Engineer: An arginine ringed by the binder's acidic side chains stands out at this site. The target is a bacterial HTH marR-type domain-containing protein, and the design is a 78-residue minibinder.

Target: MDYVAEGPFKSISILYRKSHIWLNNNCASYDLSAAQAVVILIICDYRSLTQDDITKRLSLDKSVIAKTVNKLEERGYLVRTTNAKDKRTYDISPTEKAWEIYPFIKEQVEACFQRMTHTMTDQEREEFRRLLQLAAEASIALDEE

Starting binder: MTLAERIERAGDADDAELFRSLAEEFAASLAARRAGGDSSEDDKEEDKAIFSVLQEFAFDTKNNEIIEAAMDVIEEFQ

Structure prediction before any mutation:
């Protein structure tokens, strides 16, 4: 029985489940979940951002992101500092521990993408990457503020 | 303990079988209530708390069976 309708929603669900499972398996040696790896990737890419910035970029419930950020802080991957312009917020920055694992995480995320696209040509894979990003950005923009 | 708290504890304990059982209990209850037409304000708040727990474990768990259990319920009602 179809859970919604055949087509892109089923494909998106499969991609979400399979990518998280694969990343969990491949980040296990560092005792990181897929989510934790993705958050480390984001904070290293942007160097400093607020928890709200992370929430917006991942488009998940604020409390879910808060819990993941707390786990990473407890494990030494990030630090919080009071934002100079808005004392009610915190800037989140990667630690040296995060930077040490960052190249590994980048490699695993790219490997995950290569795996999900292994039957595509290089041209198709790069077009798919571009179109995925376009759709995700548009979806976030619809829910902004 | 609320159902949300029971699901969270199952996920924290890495007990995928219990997690799935409780998530499915929620799904059956919600389906029945939606078929009946009305939910109380207390039911809506508890449902919200349960979905938040499911989203947490669909996102941040090392247990792949818990990911699947959470996603099954999320996709049924979202």
């Amino acid at each position: 029985m179809d859970y919604v309708a055949e087509g892109p929603f089923k494909s998106i669900s499969i991609l979400y489940r399979k990518s998280h499972i694969w990343l969990n398996n491949n980040c296990a040696s560092y005792d990181l979940s897929a989510a934790q790896a993705v958050v480390i990737l984001i904070i290293c890419d942007y160097r400093s951002l607020t928890q709200d910035d992370i929430t917006k970029r991942l488009s998940l419930d604020k409390s879910v992101i808060a819990k993941t950020v707390n786990k990473l802080e407890e494990r030494g991957y990030l630090v919080r500092t009071t934002n100079a312009k808005d004392k009610r917020t915190y800037d989140i920055s990667p630690t040296e521990k995060a930077w040490e694992i960052y190249p590994f995480i980048k490699e695993q995320v790219e490997a995950c993408f290569q795996r999900m696209t292994h039957t595509m040509t290089d041209q198709e894979r790069e077009e798919f990457r571009r179109l995925l990003q376009l759709a995700a950005e548009a979806s976030i923009a619809l829910d902004e503020e | 303990m609320t159902l949300a708290e029971r699901i969270e504890r199952a996920g924290d304990a890495d007990d995928a079988e219990l997690f799935r059982s409780l998530a499915e209990e929620f799904a059956a209850s919600l389906a029945a209530r939606r078929a009946g037409g009305d939910s109380s304000e207390d039911d809506k708040e508890e449902d919200k708390a349960i979905f938040s727990v499911l989203q947490e474990f669909a996102f941040d768990t090392k247990n792949n069976e818990i990911i699947e259990a959470a996603m099954d319920v999320i996709e049924e009602f979202q």

How do they meet?

Analyst: All the structures here, and all verdicts on binding, are computed rather than measured. That arginine, R17, faces binder helix 4. Binder helix 3 lies against target V64 and K67, and the loop between those helices reaches target S33 and Q36.

Engineer: The first round is E75Y, in helix 4. What happens?

Analyst: It is predicted to be deleterious. E75 forms a salt bridge with target R17 and a hydrogen bond to S13. Tyrosine trades these for packing against target F9, K10 and S13, and binder M71 loses touch with R17. The new packing apparently cannot repay the lost polar contacts.

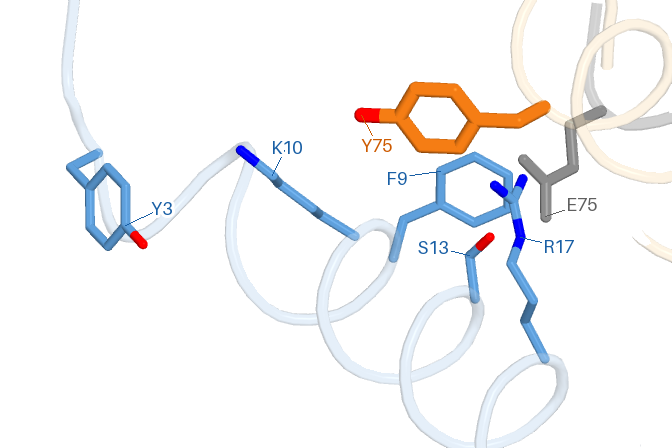
E75Y near target F9, K10, S13 and R17, with the old side chain gray, the new one orange and target residues blue. The close-ups each come from a single predicted structure, whose polar contacts are dashed; the description keeps to bonds found in a majority of the models.

Engineer: What about E56D in helix 3 with M71L in helix 4?

Analyst: The pair gives a poorer predicted binder. E56 rests on target V64 and pairs with K67, while M71 lies against target Y16 and R17. The variant cannot be placed reliably on the target, so its contacts are unknown and neither substitution can be blamed alone.

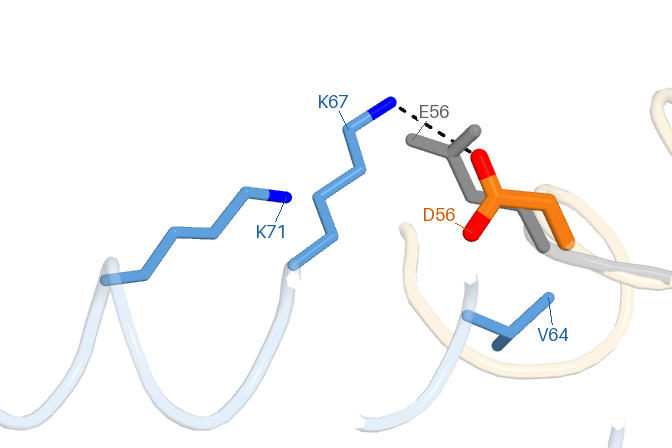
E56D with target V64, K67 and K71.

Engineer: And D72Q, in helix 4?

Analyst: The modelled interface deteriorates. Aspartate forms a salt bridge with target R17, whereas uncharged glutamine finds no lasting partner. Binder E68 gains packing against R17, but the lost charge pair seems to matter more.

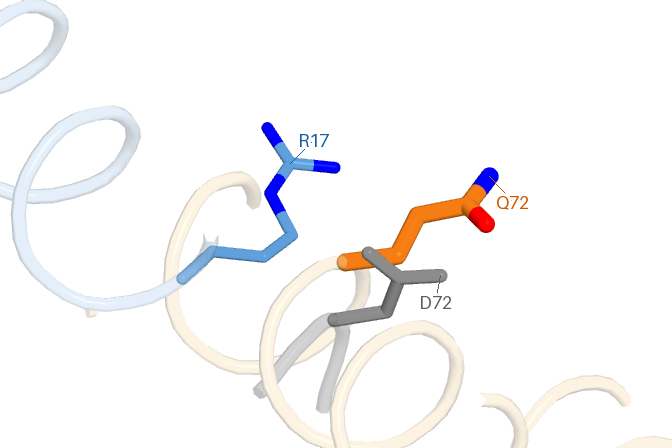
D72Q with target R17.

Engineer: How does E8I in helix 1 fare alongside E75A?

Analyst: Together they are predicted to be deleterious. They remove the acids that pair with target K67 and R17, respectively, and no dependable bound arrangement emerges. Losing E75 is a plausible cause given the first round, but it is not isolated here.

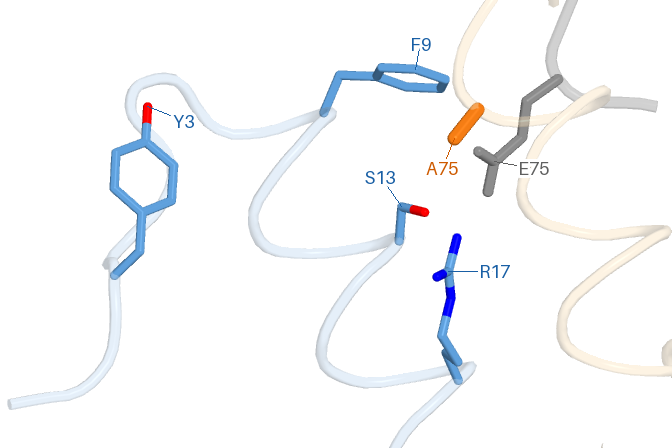
E75A with target Y3, F9, S13 and R17.

Engineer: What does E8L do by itself?

Analyst: It is predicted to be neutral. The salt bridge to target K67 disappears and leucine only grazes that lysine, so this charge pair looks dispensable. The starting design remains the current lead.

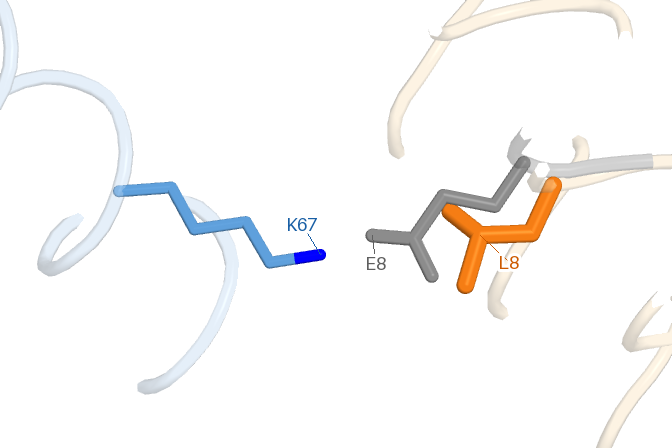
E8L with target K67.

Engineer: Back in helix 4, what about E68Q?

Analyst: Predicted binding is about the same. Glutamine still lies against target I21 and replaces the salt bridge to R17 with a hydrogen bond. Unlike glutamine at binder position 72, it stays engaged with the arginine, which may explain the tolerance.

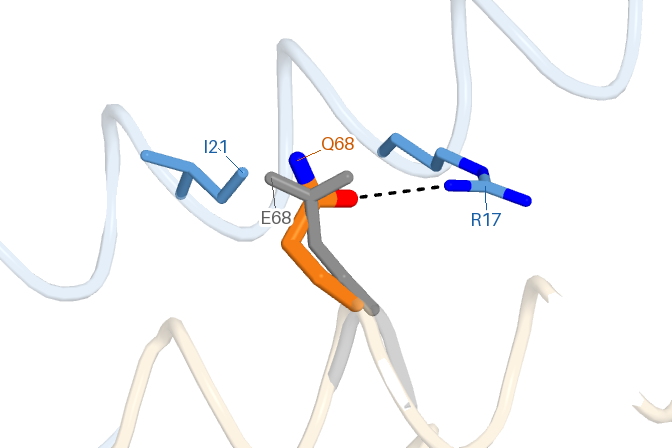
E68Q with target R17 and I21.

Engineer: Next come S52I and E56Y, both in helix 3.

Analyst: The modelled interface improves, and this becomes the current lead. Position 52 gives up a hydrogen bond to target S63 and packs against D61. Y56 keeps the packing on target V64 and K67, exchanging the K67 salt bridge for a hydrogen bond to K71. Binder D12 now pairs with K67, while binder Q55 gains contact with target L60 and a hydrogen bond to the D61 backbone. The larger side chains may seat the helix better, though neither can take sole credit.

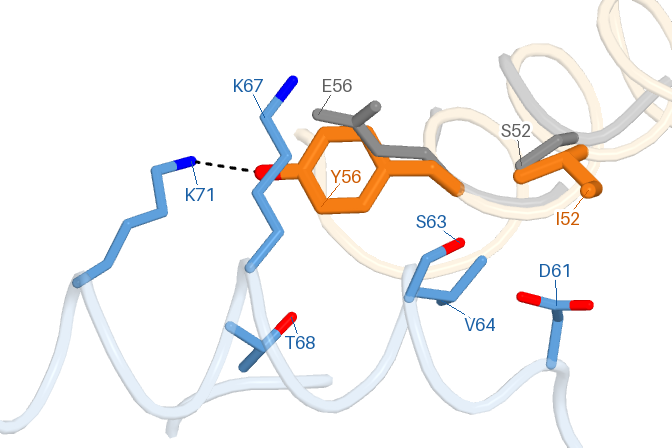
S52I and E56Y with target D61, S63, V64, K67 and K71.

Engineer: On that design, what follows from Q55E in helix 3 plus M71Y?

Analyst: The result is a poorer predicted binder. E55 still touches target L60 and V64 but loses the hydrogen bond to the D61 backbone, perhaps because a carboxylate cannot donate one. Y71 adds a hydrogen bond to target Y16, while binder A58 loses its backbone bond to that residue. Either substitution could be responsible.

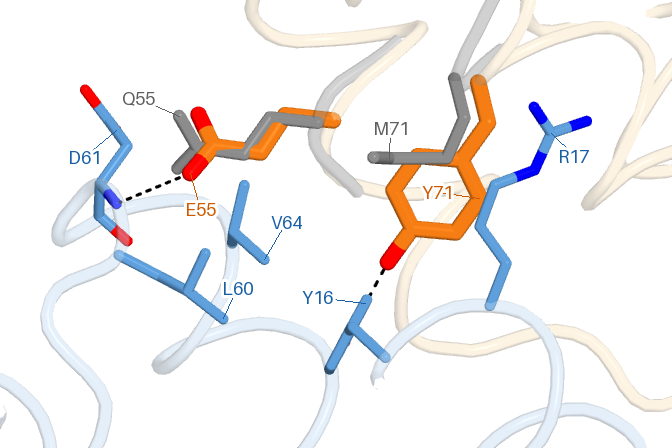
Q55E and M71Y with target Y16, R17, L60, D61 and V64.

Engineer: And M71Y alone?

Analyst: That too is predicted to be deleterious. Like methionine, tyrosine lies against target Y16 and R17, but binder D12 loses target K67, and binder Q55 loses target L60 and D61. The rigid ring may shift how the binder sits. M71 stays.

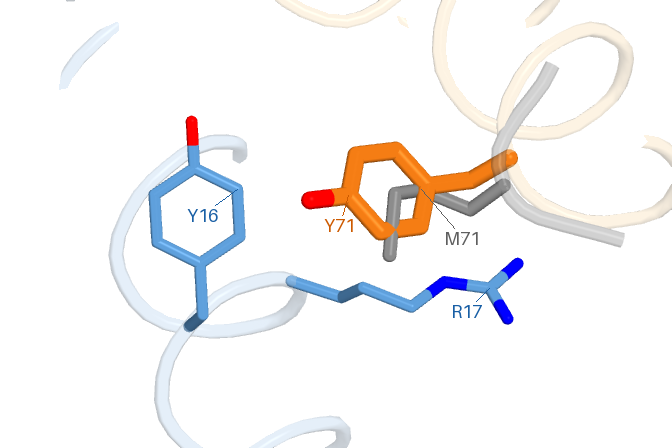
M71Y with target Y16 and R17.

Engineer: What does Y56Q do in helix 3?

Analyst: The modelled interface holds level. Glutamine retains the packing on target V64 and K67 and hydrogen bonds to K67 instead of K71, although binder Q55 loses its contacts. An aromatic ring therefore seems unnecessary here. The current lead keeps Y56.

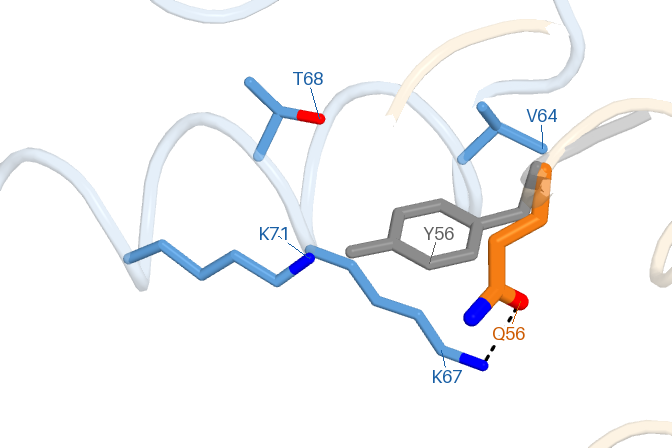
Y56Q with target V64, K67, T68 and K71.

Engineer: How about D12E, in helix 1?

Analyst: The prediction is neutral. Either acid forms the salt bridge to target K67, whose flexible side chain can probably accommodate the extra length. D12 is retained.

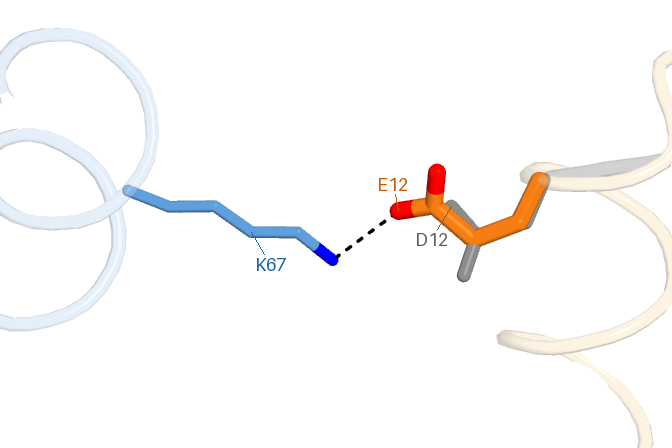
D12E with target K67.

Engineer: And K62M, in the loop?

Analyst: It is neither a better nor a poorer predicted binder. Lysine forms a salt bridge with target D31 and bonds to its backbone, but sits near the positive R75. Methionine keeps the packing on target D31, L32 and S33 and adds A28. Relief from repulsion may offset the lost attraction. K62 stays.

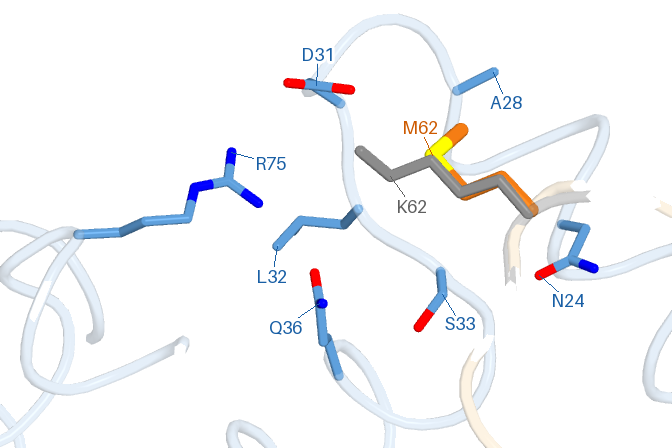
K62M with target A28, D31, L32, S33 and R75.

Engineer: What happens with F77L, near the end of helix 4?

Analyst: It is predicted to be beneficial and joins the current lead. Neither side chain makes persistent contact with the target. Binder E68 regains packing against target I21, but that also occurs in rounds with no gain, so the contacts do not explain this result.

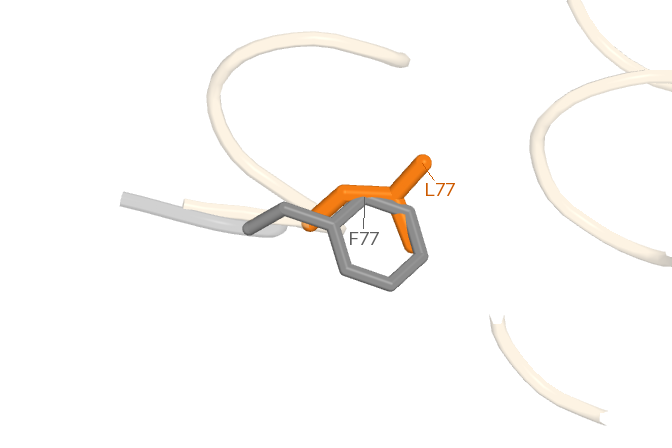
F77L, with no target residue close enough to be drawn.

Engineer: Now A58L in helix 3, together with D60N in the loop?

Analyst: The modelled interface deteriorates sharply. D60 hydrogen bonds to target S33, Q36 and T68 and forms a salt bridge with K71. Asparagine holds on to T68 alone. L58 packs against target Y16, replacing alanine's backbone hydrogen bond, and binder Y56 loses its bond to target K71. Dismantling the network around the carboxylate is a likely cause, but the bulkier leucine may contribute. Neither is kept.

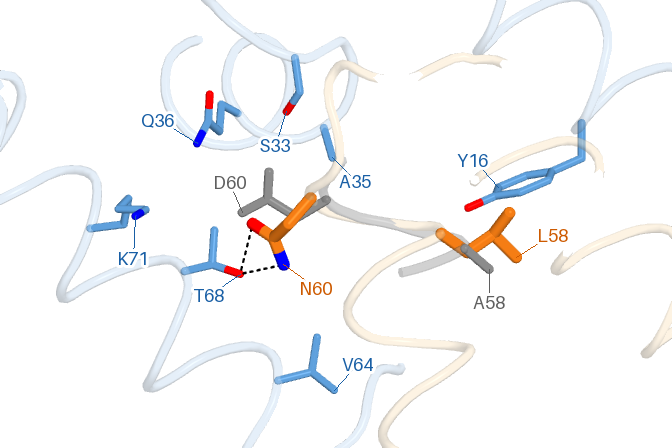
A58L and D60N with target Y16, S33, Q36, T68 and K71.

Engineer: What about I67F, in helix 4?

Analyst: This makes a better predicted binder, which becomes the current lead. Isoleucine only brushes target H20 and N24, whereas phenylalanine lies against Y16, R17, H20 and I21. The backbone of binder F59 also gains a hydrogen bond to H20. The ring seems to fill space along the target helix that isoleucine leaves open.

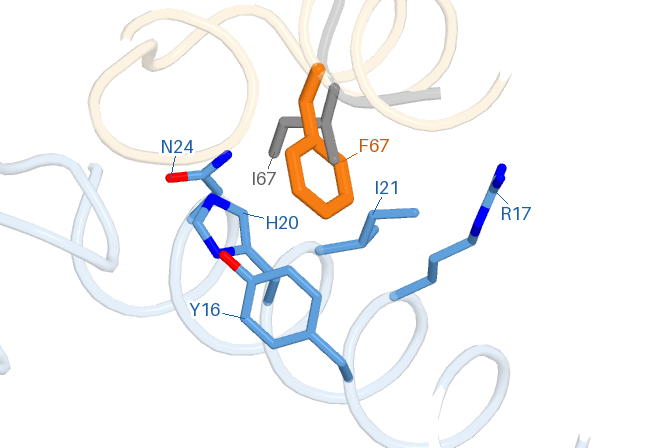
I67F with target Y16, R17, H20, I21 and N24.

Engineer: And F67L at that same position?

Analyst: It is predicted to be neutral. Leucine packs against target H20 only, and the bond from binder F59 to H20 is lost, so the ring's wider contacts cannot be the whole explanation. Reaching H20 properly, as both leucine and phenylalanine do, may be what counts. F67 is retained.

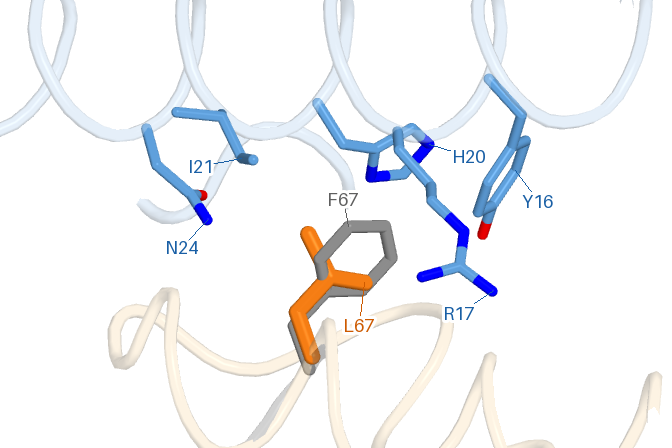
F67L with target Y16, R17, H20, I21 and N24.

Engineer: What does E68P do next door?

Analyst: Predicted binding is essentially unchanged. Proline gives up the salt bridge to target R17 and the packing on I21, while binder N64 gains a hydrogen bond to the I21 backbone and packing against target N24. Those gains may compensate, and proline is often less disruptive near the start of a helix. E68 stays.

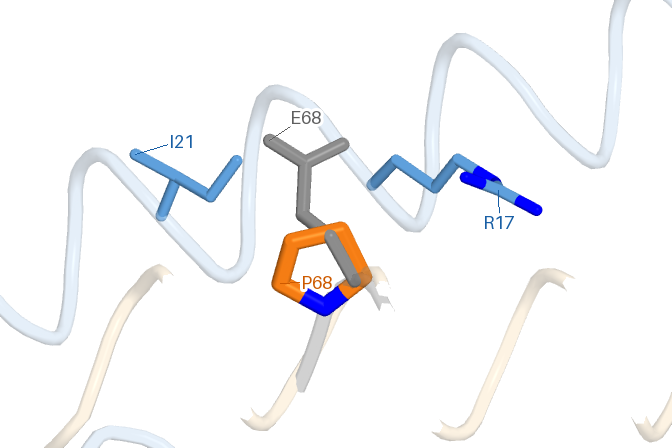
E68P with target R17 and I21.

Engineer: Which design comes out best overall?

Analyst: The one carrying S52I, E56Y, I67F and F77L. It is a far better predicted binder than the start, with a confidently modelled interface.

Final binder: MTLAERIERAGDADDAELFRSLAEEFAASLAARRAGGDSSEDDKEEDKAIFIVLQYFAFDTKNNEIFEAAMDVIEELQ

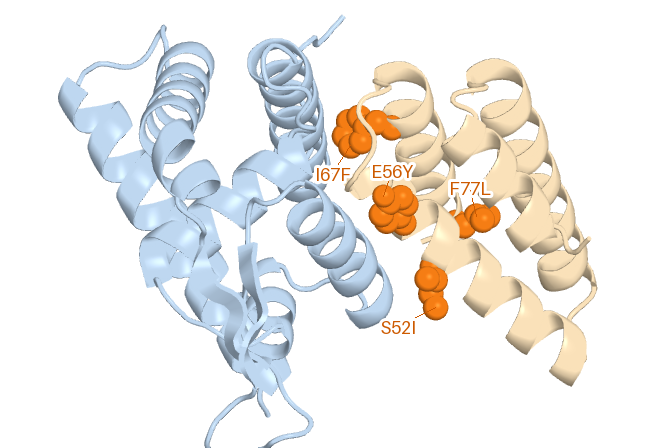
The whole final complex, with the target pale blue, the binder pale orange and side chains that differ from the start as orange spheres.

Engineer: So what does this target want from a binder?

Analyst: The predictions favor a central aspartate at binder position 60, bonding to target S33, Q36, T68 and K71, though it is only changed as part of a pair. Beside it, binder F59 nestles among target A35, L58, L60, V64 and I65, but is never varied.

On helix 4, they favor acids at 72 and 75 facing target R17, flexible methionine at 71 against target Y16, and phenylalanine or leucine at 67 reaching target H20. Leucine at 77 helps for reasons the contacts do not reveal. On helix 3, they favor isoleucine at 52 combined with tyrosine or glutamine at 56, which covers target V64 and K67.

Binder positions 8, 12, 62 and 68 tolerate the single substitutions tried, so not every salt bridge appears necessary. The predictions argue against removing the acid at 72 or 75, placing tyrosine at 71, combining E56D with M71L and, above all, combining A58L with D60N.